Designing a minibinder against 7,8-dihydroneopterin aldolase

The target is 7,8-dihydroneopterin aldolase: MADKLLLEDVRFYGQHGLTKAEQTVGAWFSVDAELALDLGPAALSDDLGAAVDYGAVARRIVEIGTGQRVNLIERLAGLMADALLREFPAQEVRVRVRKLTPPLHGLVGTPAVELVRRRR

The starting binder is: KTAMERAFDPILERFIESAKGDNIEELKEVYNVALGNYRETARALKEGSPILSPKEKGELRLMLELYAARMRVAKQFIKEKEAAQQ

The predicted pose of the binder on its target:
């Protein structure tokens, strides 16, 4: 499917990491999400009922990122991608999670993972 | 208030709750992680200054405040636990 809903740079502060001290201190995270959706009905009708609520998508990402403590950003990306695929009418979900320390996009190399989940 | 400014107090509260139960050695490690992050954030602010937007600079300053607060809290907890051992 070519149509996508895009969210870029959804930020939250999360207590994730491999060591107890790292988790206690925490870090900022930045998430990009792409939801493969049929946008035709909303684009045609201008009807809010035909659109996926991108605010709800963003809130769900933040809820997952702040509601638990995990060791790996791969786990975080998996939880987000699975939840978005399950809870929104997307054929495919792509999630990229970046750990920001410091929280400057593009000035310092940051570890990131990108994960894709698809419906059959 | 920005989303980051709104998050300041809850982040510090969660840090305090997480660190409160740590022993002295764990708290020293927490302090060192916070100090490292503070130093990297300060470097990014200084070196990025010519190309950073006002919003980006504000975000870095908030991060400096958060890491500094964590360092202060960790140091106070160490002091209290050392005093309790005496």
């Amino acid at each position: 499917m070519a149509d996508k809903l895009l969210l870029e740079d959804v930020r939250f502060y999360g207590q994730h990491g491999l060591t107890k001290a790292e988790q206690t201190v925490g870090a900022w995270f930045s998430v990009d999400a792409e939801l493969a959706l049929d946008l035709g009905p909303a684009a045609l009708s201008d009807d809010l009922g035909a659109a996926v609520d991108y605010g709800a998508v963003a809130r769900r990402i933040v809820e997952i990122g702040t509601g638990q403590r995990v060791n790996l950003i791969e786990r975080l990306a998996g939880l987000m991608a699975d939840a978005l695929l399950r809870e929104f009418p997307a054929q495919e979900v792509r999630v990229r999670v970046r750990k920001l320390t410091p929280p400057l996009h593009g000035l310092v190399g940051t570890p990131a993972v990108e994960l894709v989940r698809r419906r059959r | 208030k920005t989303a980051m400014e709104r998050a300041f107090d809850p982040i510090l509260e969660r840090f305090i709750e997480s660190a409160k139960g740590d022993n002295i050695e764990e708290l020293k490690e927490v302090y060192n992680v916070a100090l490292g992050n503070y130093r990297e954030t300060a470097r990014a602010l200084k070196e990025g200054s010519p190309i950073l937007s006002p919003k980006e600079k504000g975000e870095l300053r908030l991060m400096l405040e958060l890491y500094a607060a964590r360092m202060r809290v960790a140091k106070q907890f160490i002091k209290e636990k050392e005093a309790a051992q005496q």

Nothing here is measured in a laboratory: every structure and every outcome is a computed prediction.

Problem. The template, our best design at any given moment, is for now the starting binder. What impact does D22R have on its binding strength?

Solution. Predicted binding strength decreases. Asp22, in the loop after the binder's first helix, forms a salt bridge with the target's Lys20, and the mutant has no reliable bound position. Arginine probably turns an attraction into a repulsion between positive charges.

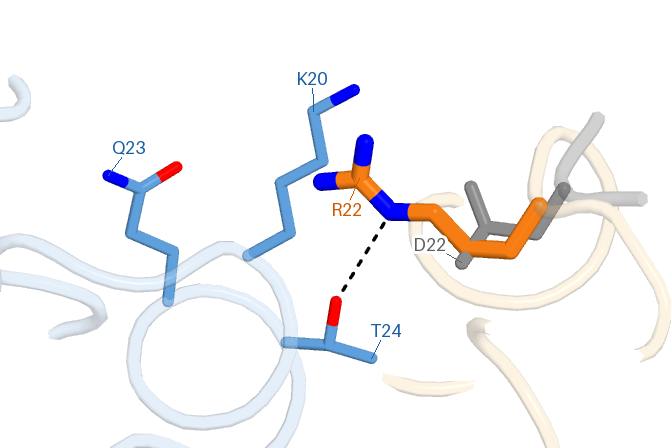
D22R, with the old side chain in gray, the new one in orange, and target residues Lys20, Gln23 and Thr24 in blue. Here and below, any dashes link polar atoms that lie close in one sampled model; the description keeps to bonds found in a majority of the models.

Problem. Does F15N, in the binder's first helix, improve complementarity with the target?

Solution. No, modelled binding worsens. Phe15 rests against the target's Thr24 and Val25, whereas the asparagine mutant cannot be placed with confidence. A small polar amide is presumably a poor cover for the methyl groups of those two residues.

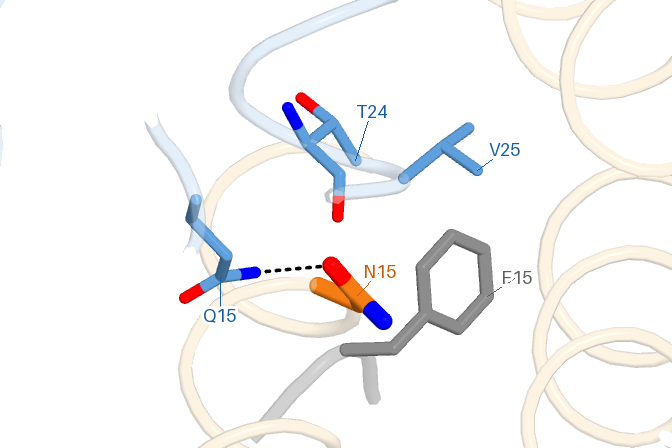
F15N beside target residues Gln15, Thr24 and Val25.

Problem. Does A19K undermine what the template already does well?

Solution. Yes, it is predicted to undermine binding. Ala19, late in the binder's first helix, only grazes the target's Thr24, yet with lysine the arrangement of the complex becomes uncertain. So slight a contact explains little, though there may be room here for only a small side chain.

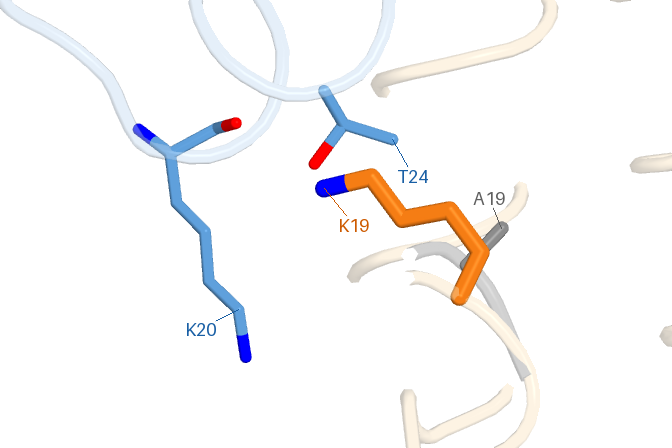
The A19K mutant laid onto the template's pose, with target residues Lys20 and Thr24.

Problem. How does Y67F, in the binder's third helix, alter the interaction with the target?

Solution. The computed interaction is diminished. Tyr67 lies against the target's Val25, and no convincing complex emerges with phenylalanine. The replacement keeps the ring and removes only the hydroxyl, so that group seems to matter, although the contact with Val25 does not tell us why.

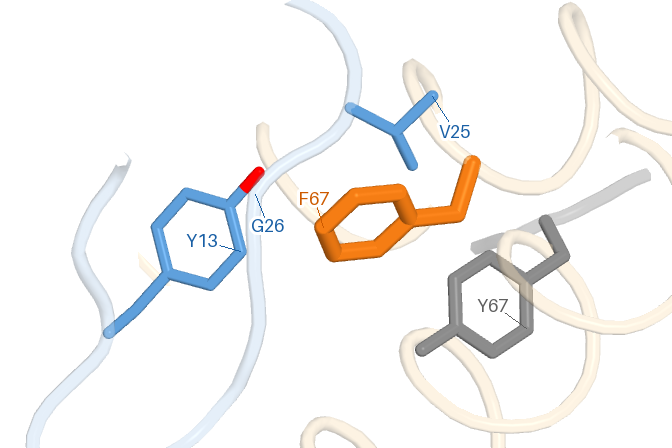
Y67F near target residues Tyr13, Val25 and Gly26.

Problem. If S18K were the only difference from the template, would binding remain the same?

Solution. No, it would be expected to decrease. Ser18, on the binder's first helix, hydrogen bonds to the target's Gln15 and Arg69, and the mutant's placement is doubtful. Lysine is probably too long to stand in for serine, and it brings a positive charge toward Arg69.

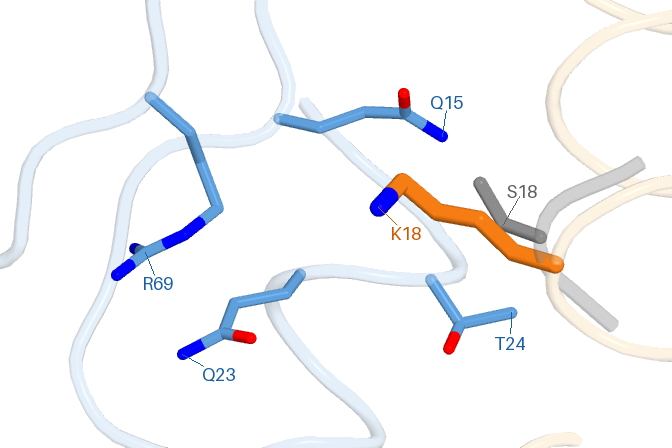
S18K among target residues Gln15, Gln23, Thr24 and Arg69.

Problem. Does E59Q bring about stronger binding than the template's?

Solution. No, predicted binding weakens. Glu59, on the binder's third helix, makes a salt bridge with the target's Arg11, and the glutamine mutant has no dependable binding mode. Glutamine has nearly the same shape as glutamate, which points to the lost charge as the cause.

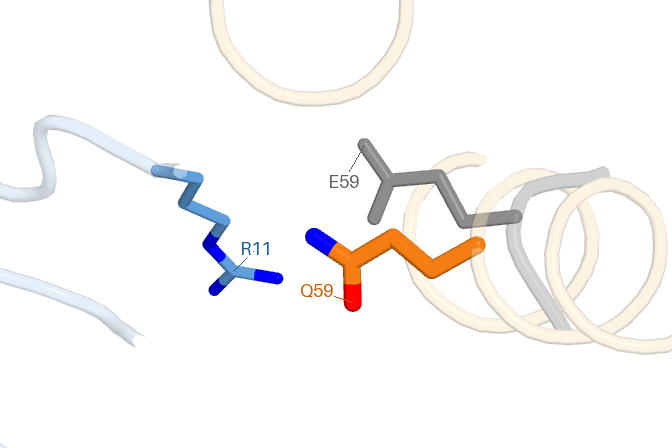
E59Q with target residue Arg11.

Problem. What does F15M do to the strength of binding?

Solution. Computed binding strength decreases. The binder gives up the ring that covers the target's Thr24 and Val25, and its position is no longer well defined. Methionine is hydrophobic too, but slender and flexible, so hydrophobicity alone appears insufficient here.

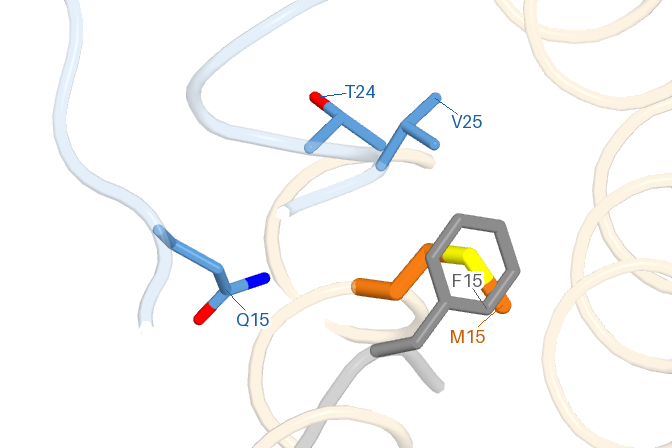
F15M beside target residues Gln15, Thr24 and Val25.

Problem. Does F15W make the binder more complementary to the target?

Solution. No, binding worsens in the prediction. Tryptophan keeps an aromatic face for the target's Thr24 and Val25, but yields no trustworthy bound structure. Its double ring may be too large for the space that phenylalanine fills.

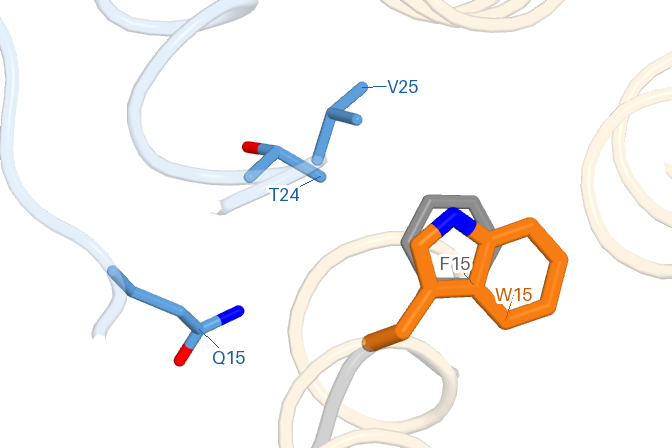
The F15W mutant laid onto the template's pose, with target residues Gln15, Thr24 and Val25.

Problem. Does A19N undercut the template's hold on the target?

Solution. Yes, the modelled hold is weaker. The light touch of the binder's Ala19 on the target's Thr24 gives way to an uncertain complex. Asparagine is neutral and shorter than lysine, so the two replacements together suggest that added bulk or polarity is unwelcome, with or without a charge.

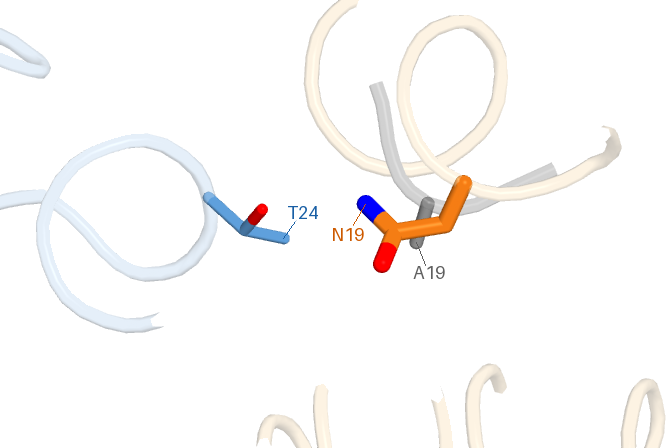
A19N with target residue Thr24.

Problem. How does R14Q, in the binder's first helix, change the interaction?

Solution. The predicted interaction is greatly enhanced. Arg14 only brushes the target's Gln15 and Thr66, whereas Gln14 settles against Gln15 and hydrogen bonds to it. An amide can both donate and accept hydrogen bonds, and the shorter side chain seems to put it at a suitable distance. This mutant becomes the template.

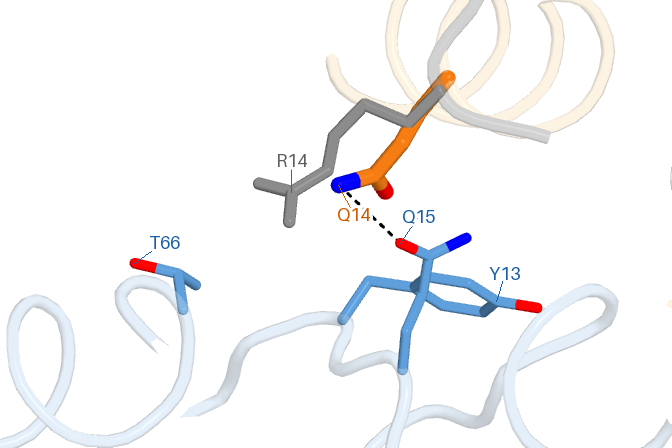
R14Q near target residues Tyr13, Gln15 and Thr66.

Problem. If A3Q were the only change to this new template, would binding stay the same?

Solution. No, it is predicted to increase. Ala3, near the start of the binder's first helix, scarcely reaches the target's Trp28. Gln3 lies against both Trp28 and the target's Arg11, and hydrogen bonds to the Arg11 backbone. Extra length and a polar tip plausibly extend the interface at its edge. The template now carries R14Q+A3Q.

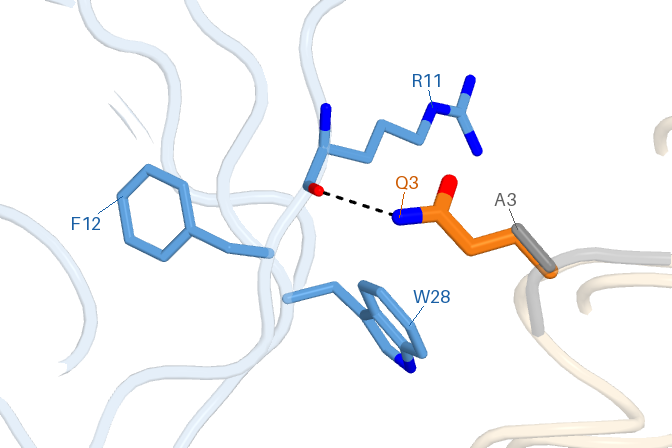
A3Q near target residues Arg11, Phe12 and Trp28.

Problem. Does F15I give stronger binding than the template achieves?

Solution. No, modelled binding weakens sharply. With isoleucine in place of the ring on the target's Thr24 and Val25, the binder finds no credible seat. Isoleucine is shorter and branches near the backbone. Taken with asparagine, methionine and tryptophan, it suggests that this patch needs phenylalanine's particular size and flat shape.

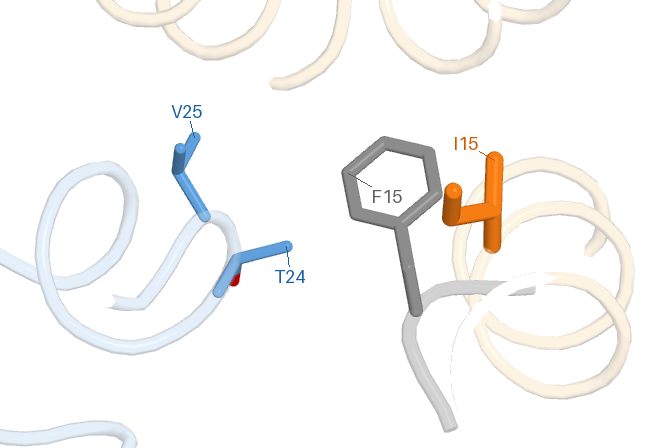
F15I beside target residues Thr24 and Val25.

Problem. What effect does A7W, in the binder's first helix, have on binding strength?

Solution. Predicted strength falls a long way. Ala7 sits against the target's Trp28. Trp7 touches both Trp28 and the target's Tyr13, but the binder's Gln3 loses its own contact with Trp28. The large ring probably disturbs a close fit that alanine permits, so reaching more of the target need not help.

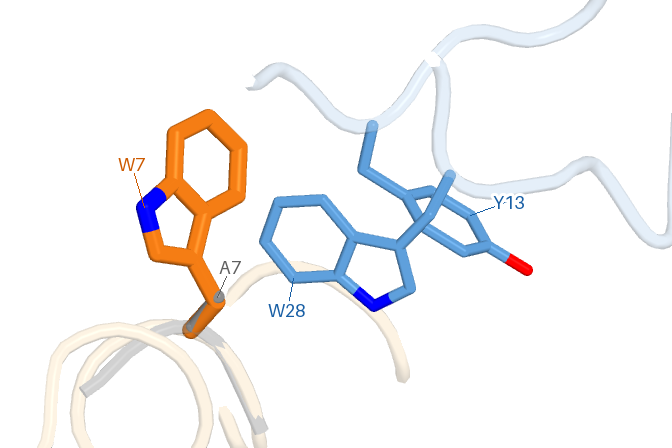
A7W with target residues Tyr13 and Trp28.

Problem. Does T41Y, in the binder's second helix, improve the fit at the interface?

Solution. Yes, computed binding improves. Thr41 hardly meets the target's Pro102, while Tyr41 packs against this loop residue. Aromatic rings often pair well with proline, which may explain the gain. Elsewhere, the binder's Met63 gains a contact with the target's Trp28, and the binder's Glu40 loses one with Pro102. The template becomes R14Q+A3Q+T41Y.

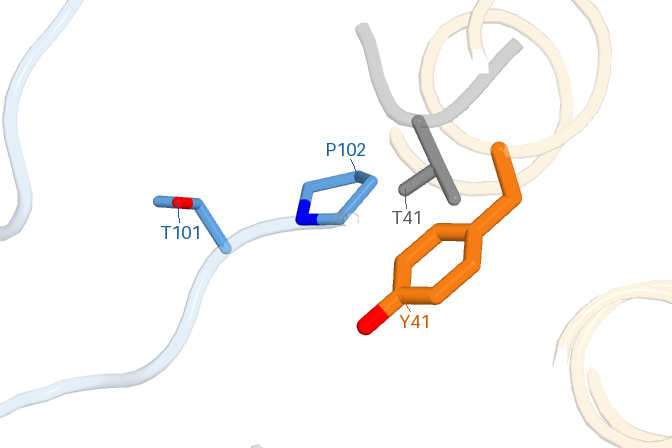
T41Y beside target residues Thr101 and Pro102.

Problem. Does Y41F undermine what this template does well?

Solution. Yes, binding is expected to suffer. The binder's Phe41 keeps the contact with the target's Pro102 and adds neighbouring Thr101. The binder's Leu60 also reaches Pro102, while its Glu26 stops packing against the target's Lys20. The tyrosine hydroxyl appears useful, but these mixed changes do not reveal how.

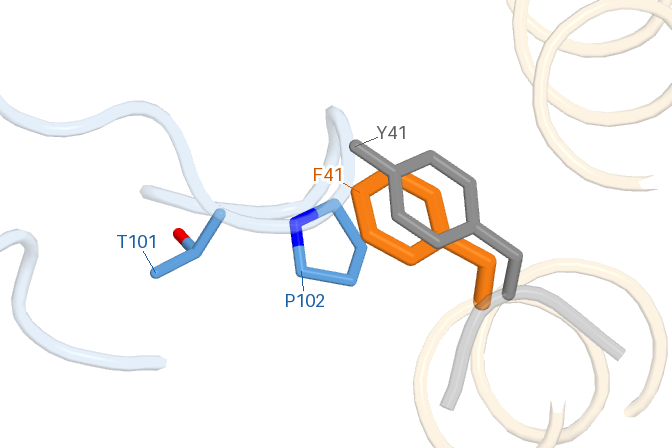
Y41F beside target residues Thr101 and Pro102.

Problem. In what way does I11Y, in the binder's first helix, alter the interaction?

Solution. The modelled interaction is greatly diminished. Ile11 rests on the target's Tyr13, and Tyr11 reaches the target's Trp28 as well. However, the binder's Gln3 and Met4 both lose their packing with Trp28, and Gln3 loses its hydrogen bond to the backbone of the target's Arg11. As with A7W, a larger ring seems to displace the start of the helix.

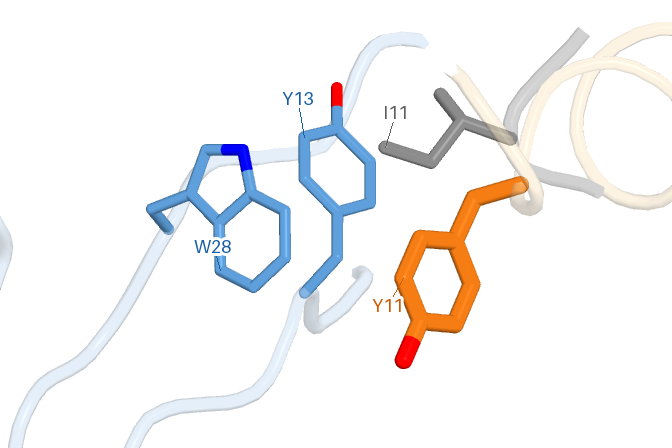
I11Y with target residues Tyr13 and Trp28.

Problem. With E29D as the only difference from the template, would binding remain the same?

Solution. Yes, predicted binding stays about the same. Glu29, on the binder's second helix, only skims the target's Ala21, and Asp29 does likewise. Shortening a peripheral side chain while keeping its charge apparently matters little. The template keeps Glu29.

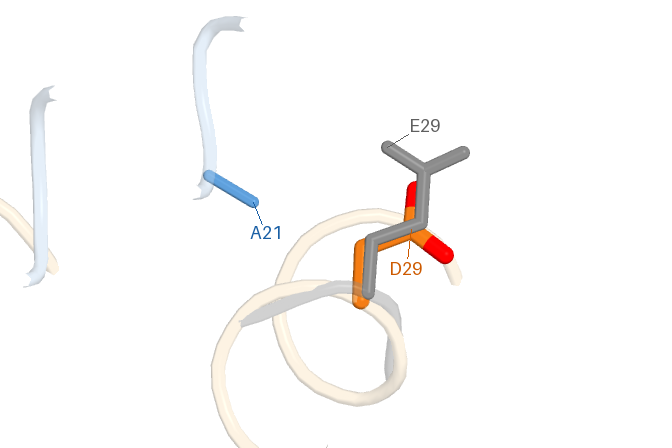
E29D with target residue Ala21.

Problem. Does Y41L lead to stronger binding than the template's?

Solution. No, computed binding weakens. Leu41 still meets the target's Pro102, but the binder's Leu60 and Met63 lose their contacts with the target's Pro103 and Trp28, respectively. Leucine may seat the binder a little differently, and, like phenylalanine, it suggests that simply touching Pro102 is not all that tyrosine contributes.

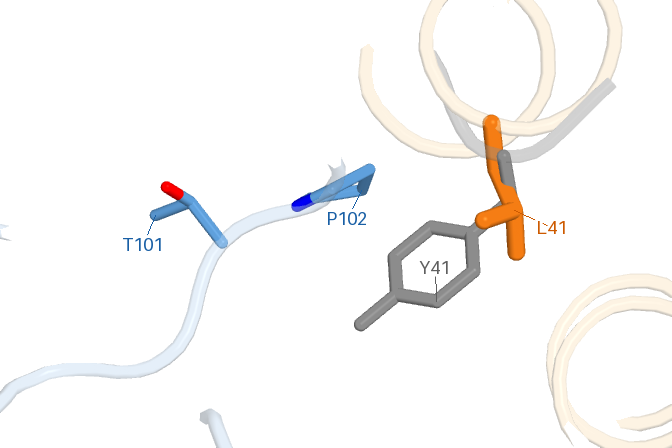
Y41L beside target residues Thr101 and Pro102.

The best design overall is R14Q+A3Q+T41Y, which has a confidently modelled interface and is predicted to bind far better than the starting binder.

Its sequence is: KTQMERAFDPILEQFIESAKGDNIEELKEVYNVALGNYREYARALKEGSPILSPKEKGELRLMLELYAARMRVAKQFIKEKEAAQQ

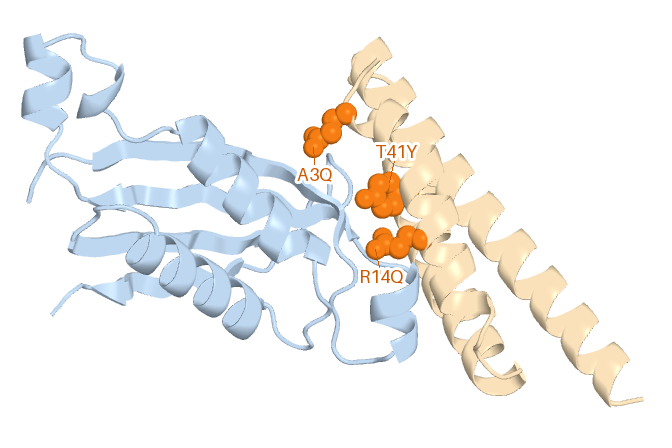
The whole final complex, with the target in pale blue, the binder in pale orange and the side chains of R14Q+A3Q+T41Y as orange spheres.

What, then, does this target want from a binder? The predictions favor neutral hydrogen-bonding side chains along the binder's first helix: Gln14 for the target's Gln15, which gives the largest gain, Ser18 for the target's Gln15 and Arg69, and Gln3 for the backbone of the target's Arg11. They also favor particular rings on the binder, with Phe15 over the target's Thr24 and Val25, Tyr67 against Val25, and Tyr41 against the target's Pro102.

Acidic side chains suit the target's Lys20, which pairs with the binder's Asp22 and Glu26. The binder's Glu59 is preferred to glutamine in the starting design, although its salt bridge is not among the final contacts. The binder's Val30, Val33, Leu60 and Met63 add nonpolar packing, and its Arg70 hydrogen bonds to the target's Tyr13 and Val25 backbone, but no mutant tests these positions.

The predictions argue against large rings at binder positions 7 and 11, where alanine and isoleucine fit the target's Trp28 and Tyr13. On the binder they likewise discourage enlarging Ala19, putting a positive charge at position 18 or 22, exchanging Phe15, and removing the hydroxyl from Tyr41 or Tyr67.